Engineer: The target is the ribonuclease P protein component from a Gammaproteobacteria bacterium.

Target sequence: MKIPALVGKKDFDNVFKNSDTSFSSGPFVVILKKNEISSARTGIIIQKKFVKLAVNRNYIKRKFREIIMRSKLNSYDAILMVKNKIEEFDKLKIKKNFIDLESKIEKI

Starting nanobody sequence: EVQLVESGGGVVQPGGSLRLSCVASRISDILAFMAWYRQTPGNQRDWLATIFFDGSTRYADSVKGRFTVSRDNAKNTVYLQMNSLRPEDTALYYCRDFADNYWGQGTLVTVSS

Structure prediction before any mutation:
Amino acid sequence: MKIPALVGKKDFDNVFKNSDTSFSSGPFVVILKKNEISSARTGIIIQKKFVKLAVNRNYIKRKFREIIMRSKLNSYDAILMVKNKIEEFDKLKIKKNFIDLESKIEKI
Amino acid sequence: EVQLVESGGGVVQPGGSLRLSCVASRISDILAFMAWYRQTPGNQRDWLATIFFDGSTRYADSVKGRFTVSRDNAKNTVYLQMNSLRPEDTALYYCRDFADNYWGQGTLVTVSS
């Protein structure tokens, strides 16, 4: 585990409060806020009602951390949220969403 | 493409109330995750309130207890109820969608005696 996590309610609130950048791909929303440390931090909000199986929630978390780790967002707090129920957990479709998210991150 | 349109601004006396509306021009869950902000000339925008996908809400300390955000999915509208208004609440008020980072043009609220 190489990237620190956002851990406190205040850290999450600060991103929601002060973020200038957000975008989506399919059911995923990414919210970015520049921080004052020289490290990326990740936050992940996935409600069980949207992604019921833990194995699928863990897959999403891993994919998000991978794209942030590959990115140049060295001074950003990044939150991923799932905005609606994923009725059919199709890994090909989800990989396509994460490729799209990675492309959007690269433009930052 | 989605457009956000704020309305409900106006002139009101201190202690008064207004309800602002934010309407999305197209359907979808865009209004499911939104925030209200305000701005005065020459200053940075201030965050006021956020409503999340699950309907939970958060507020800035400066407006907590006076402002309430709510959502009517049937009307594709998010509201900001503003009570006990003060002269320092005078500003241009904006809604923002987090899903695709859309902003409205704003609605002006003036609180003056």

Analyst: All the structures and outcomes here are computed predictions, untested by experiment.

Engineer: The first variant changes binder Phe53 to Lys and Asn101 to Arg. Phe53, in CDR2, rests against target Val29, Phe50, Met81 and Lys83, while Asn101, in CDR3, hydrogen-bonds to the backbone of target Asp20. Does the pair reduce affinity?

Analyst: Yes, predicted affinity falls sharply. No reliable bound arrangement emerges, so contacts cannot explain the loss or tell us which replacement is responsible.

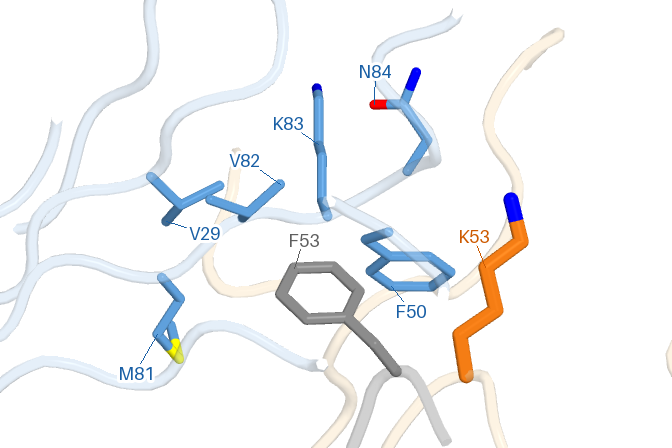
Binder Phe53 to Lys near target Val29, Phe50, Met81 and Lys83, with the old side chain gray, the new one orange and target residues blue. Only one of the repeated predictions is pictured each time, with dashes for its possible hydrogen bonds; the discussion ignores those that don't recur across predictions.

Engineer: Binder Asp54, in CDR2, touches and hydrogen-bonds to target Gln47. If the binder carried Asp54 to Tyr and Asn101 to Tyr, would binding get stronger?

Analyst: No, it is predicted to weaken greatly instead. The binder's placement is again uncertain, and the two effects cannot be separated.

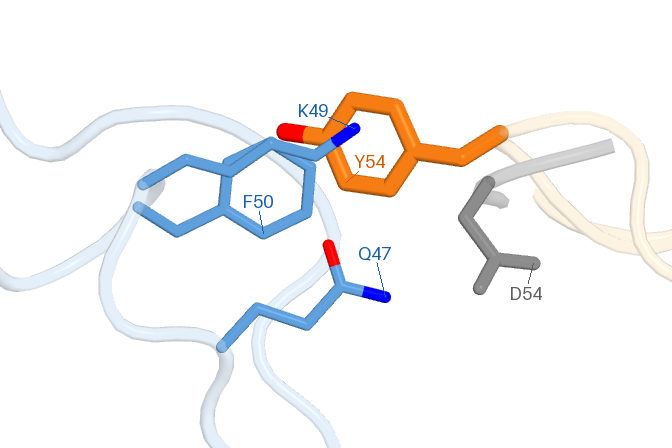
Binder Asp54 to Tyr, overlaid on the earlier design's pose, near target Gln47, Lys49 and Phe50.

Engineer: In CDR2, binder Phe52 contacts target Phe16 and Met81, and binder Arg58 forms a salt bridge with target Asp13. What would you expect from Phe52 to Pro with Arg58 to Tyr?

Analyst: Weaker predicted binding. Pro52 touches only target Met81, while Tyr58 meets target Phe16. The binder also loses hydrogen bonds to target Gln47 and Ser24. Proline may reshape the loop, though either replacement could be responsible.

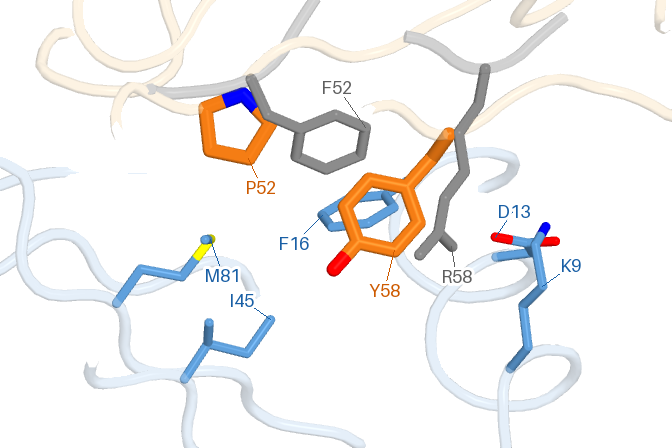
Binder Phe52 to Pro and Arg58 to Tyr near target Asp13, Phe16 and Met81.

Engineer: Does binder Asn101 to Tyr alone, replacing the side chain that bonds to target Asp20, reduce affinity?

Analyst: Yes, it greatly reduces predicted affinity and leaves no dependable picture of the complex. This replacement could therefore account for the earlier loss with Asp54 to Tyr. Perhaps a bulky ring cannot stand in for a small amide against the target's backbone.

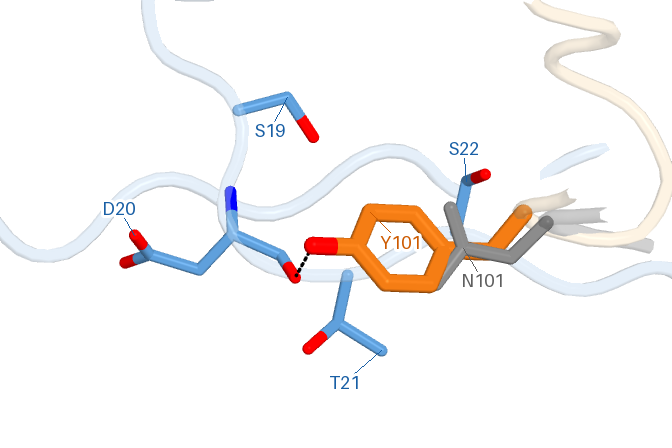
Binder Asn101 to Tyr near target Ser19, Asp20, Thr21 and Ser22.

Engineer: Binder Phe53 to Pro replaces the ring lying against target Val29, Phe50, Met81 and Lys83. Is this variant an improvement over the running best, still the starting design?

Analyst: Yes, a predicted improvement, and it becomes the running best. Pro53 keeps those contacts except Val29, so a large aromatic seems unnecessary here. The contacts don't explain the gain, though proline may steady CDR2 in a useful shape.

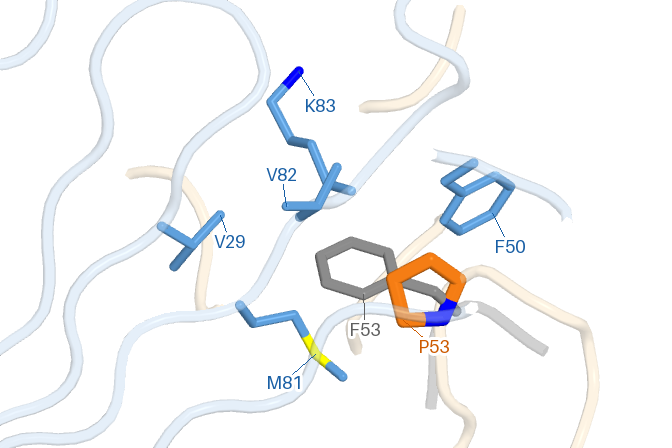
Binder Phe53 to Pro near target Val29, Phe50, Met81 and Lys83.

Engineer: Binder Asp54 now bonds to target Gln47 and touches Lys49. Binder Asn101 lies against target Thr21 and Ser22, hydrogen-bonding to Ser22 and the Asp20 backbone. Does Asp54 to Pro with Asn101 to Asp reduce affinity?

Analyst: Yes, modelled affinity decreases. Pro54 touches target Gln47, Lys49 and Phe50 without the hydrogen bond. Asp101 bonds to target Thr21 and the Ser22 backbone but loses Asp20, plausibly because a carboxylate lacks the amide's hydrogen-bond donor. Either loss could matter.

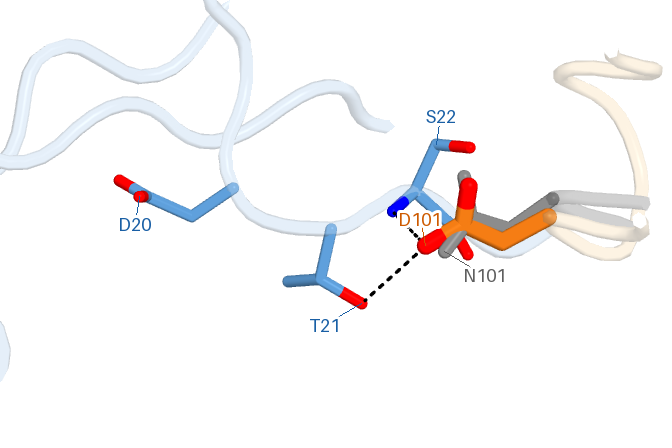
Binder Asn101 to Asp near target Asp20, Thr21 and Ser22.

Engineer: Binder Phe33, in CDR1, covers target Phe16, Val29, Ile31 and Met81. With Phe33 to Asn, would binding get stronger?

Analyst: No, it is expected to become much weaker, and the binder cannot be placed with confidence. A polar amide probably makes a poor partner for that hydrophobic patch.

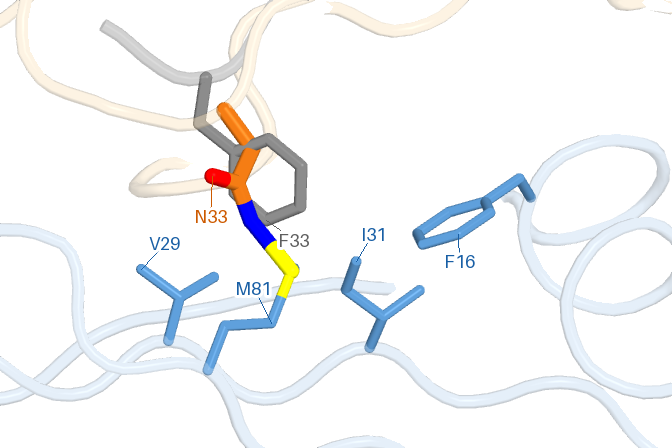
Binder Phe33 to Asn near target Phe16, Val29, Ile31 and Met81.

Engineer: Binder Arg58 touches target Lys9 as well as pairing with Asp13. What would you expect Arg58 to Trp to do?

Analyst: Strengthen predicted binding greatly, and it joins Pro53 in the running best. Trp58 gives up the salt bridge and lies against target Lys9, Phe12 and Phe16. Binder Thr50 also reaches that Phe16, and binder Arg45 gains hydrogen bonds to the backbone of target Lys17 and Ser19. Covering the helix's aromatic face seems worth more than an exposed charge pair.

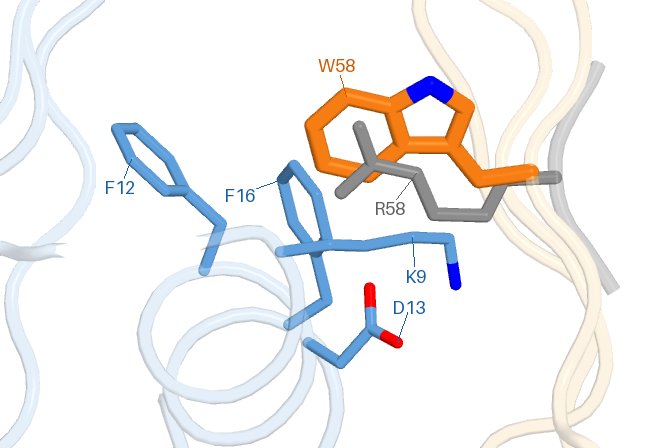
Binder Arg58 to Trp near target Lys9, Phe12, Asp13 and Phe16.

Engineer: In CDR1, binder Ala32 makes no lasting contact, while Phe33 still covers target Phe16, Val29, Ile31 and Met81. Is Ala32 to Asp with Phe33 to Val an improvement over the running best?

Analyst: Yes, a computed improvement, and both carry forward. Asp32 forms a salt bridge with target Lys83, and Val33 touches target Met81 and Lys83. Binder Asp54 gains a salt bridge to target Lys49, although binder Phe52 and Pro53 shed some hydrophobic contacts. The charge pairs may outweigh the lost packing, and valine, unlike asparagine, keeps position 33 nonpolar. Neither replacement can be credited alone.

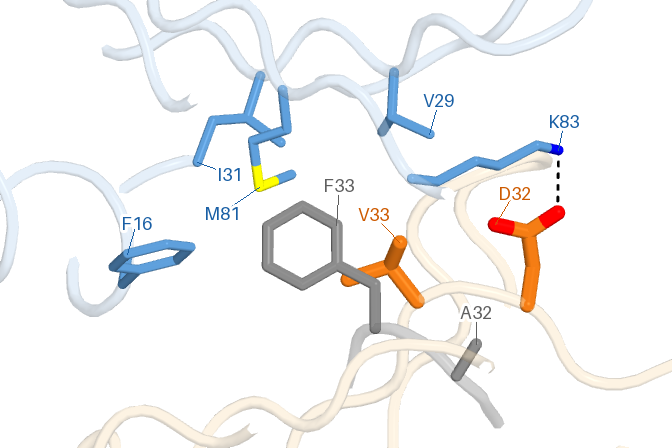
Binder Ala32 to Asp and Phe33 to Val near target Phe16, Val29, Ile31, Met81 and Lys83.

Engineer: Binder Asp54 now pairs with target Lys49 and touches Phe50, and binder Trp58 contacts target Phe12, Phe16 and Ile45. Does Asp54 to Lys with Trp58 to Met reduce affinity?

Analyst: Yes, predicted affinity drops steeply. Lys54 finds no stable partner, Met58 loses target Phe12, and binder Arg45 loses its salt bridge to target Asp20. Repulsion from target Lys49 and thinner coverage of the helix could both contribute.

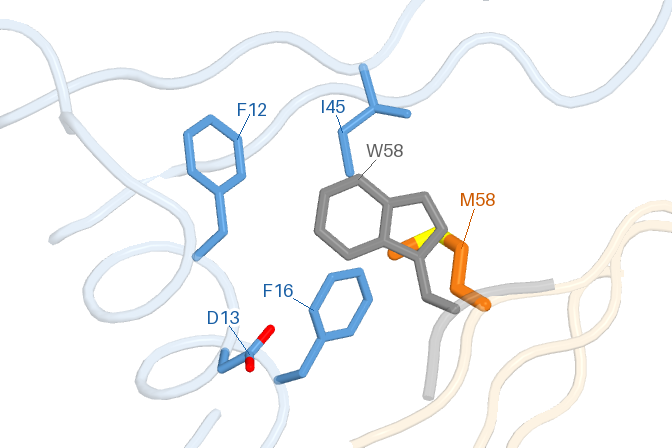
Binder Trp58 to Met near target Phe12, Phe16 and Ile45.

Engineer: Binder Asn101 still hydrogen-bonds to target Asp20 and Ser22. Does Asn101 to His lower affinity?

Analyst: Yes, computed affinity is far lower. His101 only grazes target Thr21 and Ser22, and binder Arg45 loses its hold on target Lys17, Asn18 and Ser19. The ring, though polar, apparently cannot reproduce the amide's bonding geometry.

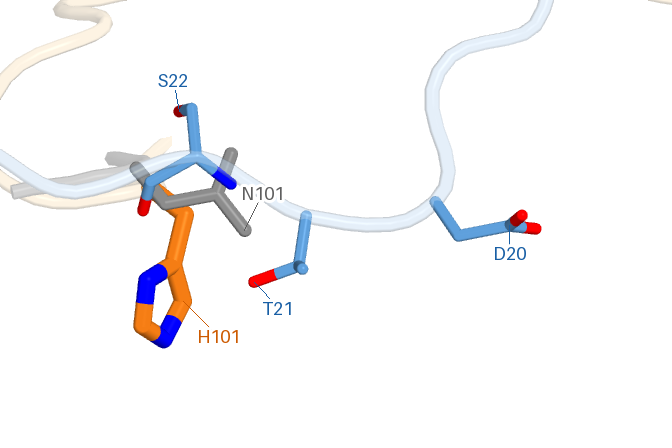
Binder Asn101 to His near target Asp20, Thr21 and Ser22.

Engineer: If the binder carried Asn101 to Gln at that same site, would binding get stronger?

Analyst: No, it is predicted to weaken, though less than with histidine. Gln101 touches target Thr21 but makes neither hydrogen bond, while binder Phe98 gains a backbone bond to target Phe23. One extra methylene probably puts the amide out of register.

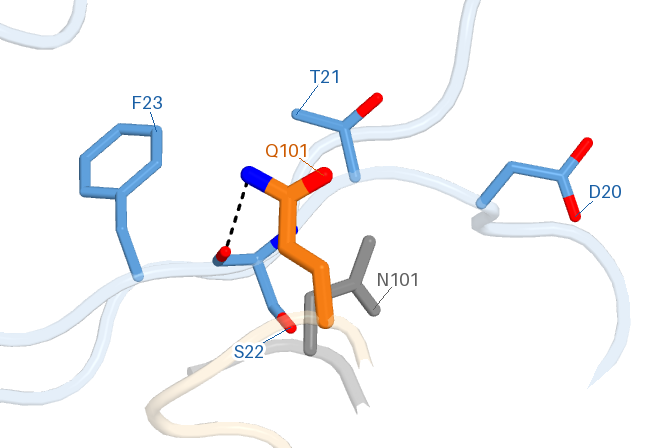
Binder Asn101 to Gln near target Asp20, Thr21, Ser22 and Phe23.

Engineer: Binder Thr50, in CDR2, sits against target Phe16. What would you expect Thr50 to Trp to do?

Analyst: Weaken modelled binding considerably. Trp50 reaches target Met81 as well as Phe16, but binder Trp58 loses target Ile45, and binder Arg45 loses its salt bridge to target Asp20. The large ring may wedge the surfaces apart, costing more than its extra contact earns.

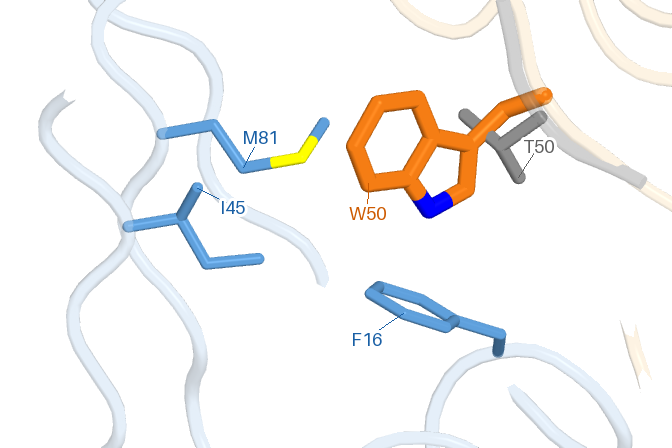
Binder Thr50 to Trp near target Phe16, Ile45 and Met81.

Engineer: Binder Arg96, in CDR3, hydrogen-bonds to the backbone of target Ser19. Does Arg96 to Lys reduce affinity?

Analyst: Yes, the predicted reduction is large. Lys96 only brushes target Ser19, and binder Arg45 loses its backbone bonds to target Lys17 and Ser19. Positive charge alone seems insufficient without arginine's reach and its branched group of hydrogen-bond donors.

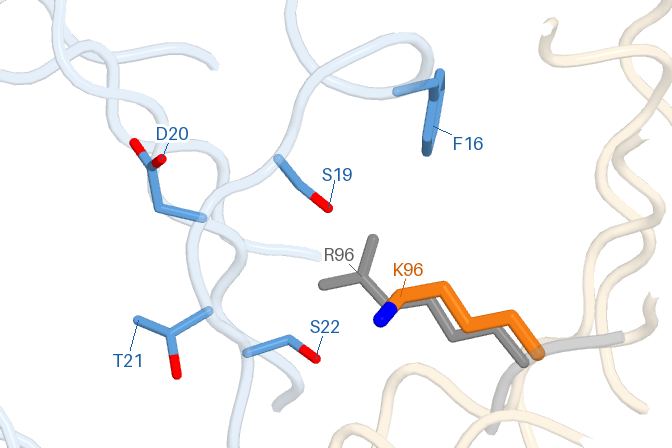
Binder Arg96 to Lys near target Ser19, Asp20 and Ser22.

Engineer: Is binder Arg96 to Ser, at the same contact with target Ser19, an improvement over the running best?

Analyst: No, it's a large step backward in predicted binding. Ser96 makes no persistent contact, binder Arg45 loses its salt bridge, and binder Thr50 leaves target Phe16. Serine can hydrogen-bond but is probably too short to span the gap.

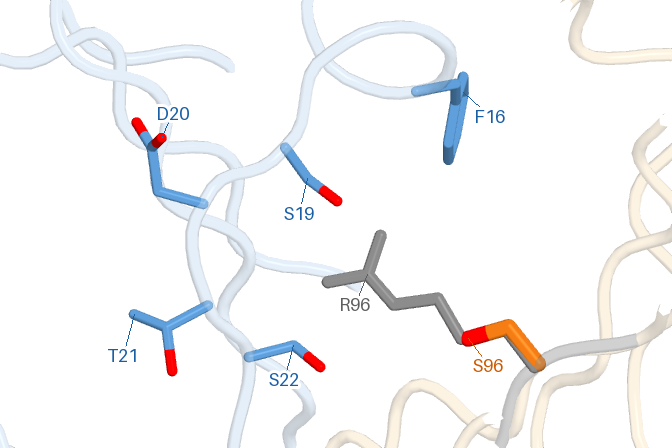
Binder Arg96 to Ser near target Phe16, Ser19 and Asp20.

Engineer: In the running best, with binder Asn101 bonded to target Asp20 and Ser22, does Asn101 to Tyr reduce affinity?

Analyst: Yes, predicted affinity falls sharply, as it does in the starting design. Tyr101 leans on target Asp20 and Thr21 without either hydrogen bond. Binder Arg96 gains bonds to target Ser19 and Ser22, but binder Arg45 loses its backbone bonds, suggesting that the ring disturbs the surrounding polar network.

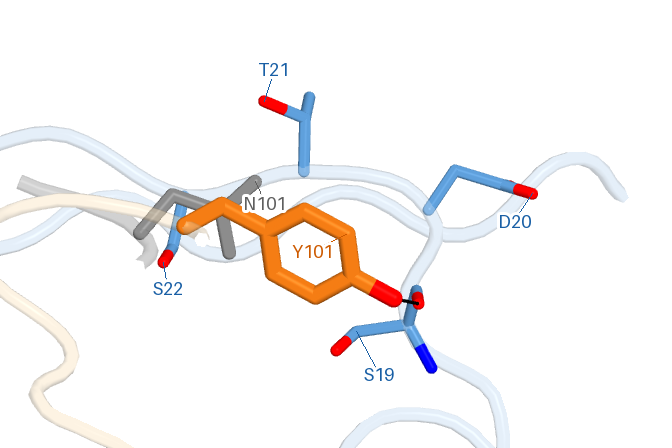
Binder Asn101 to Tyr near target Ser19, Asp20, Thr21 and Ser22.

Engineer: Which design is best overall?

Analyst: The binder carrying Ala32 to Asp, Phe33 to Val, Phe53 to Pro and Arg58 to Trp. It is predicted to bind far better than the start, with a confidently modelled interface.

Final sequence: EVQLVESGGGVVQPGGSLRLSCVASRISDILDVMAWYRQTPGNQRDWLATIFPDGSTWYADSVKGRFTVSRDNAKNTVYLQMNSLRPEDTALYYCRDFADNYWGQGTLVTVSS

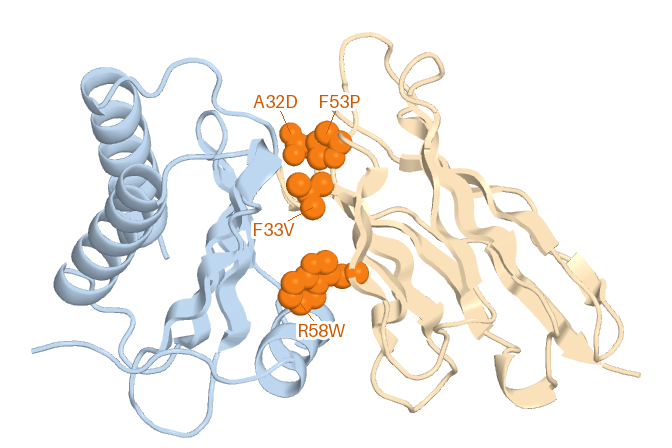
The final complex, with the target pale blue, the binder pale orange and side chains that differ from the start as orange spheres.

Engineer: What does this target want from a binder?

Analyst: The predictions favor tryptophan at binder position 58, covering target Phe12, Phe16 and Ile45, and a compact residue such as threonine at binder position 50. They also favor binder Pro53 and, as a combination, nonpolar Val33 with acidic Asp32 and Asp54, which face target Lys83 and Lys49 respectively.

Along target Lys17 to Ser22, they favor precise hydrogen bonding from the binder's framework Arg45 and its CDR3 Arg96 and Asn101. Even conservative replacements at 96 or 101 weaken predicted binding. The other things to avoid in the binder are tryptophan's bulk at 50, polar asparagine at 33 and, less certainly, a positive charge at 54.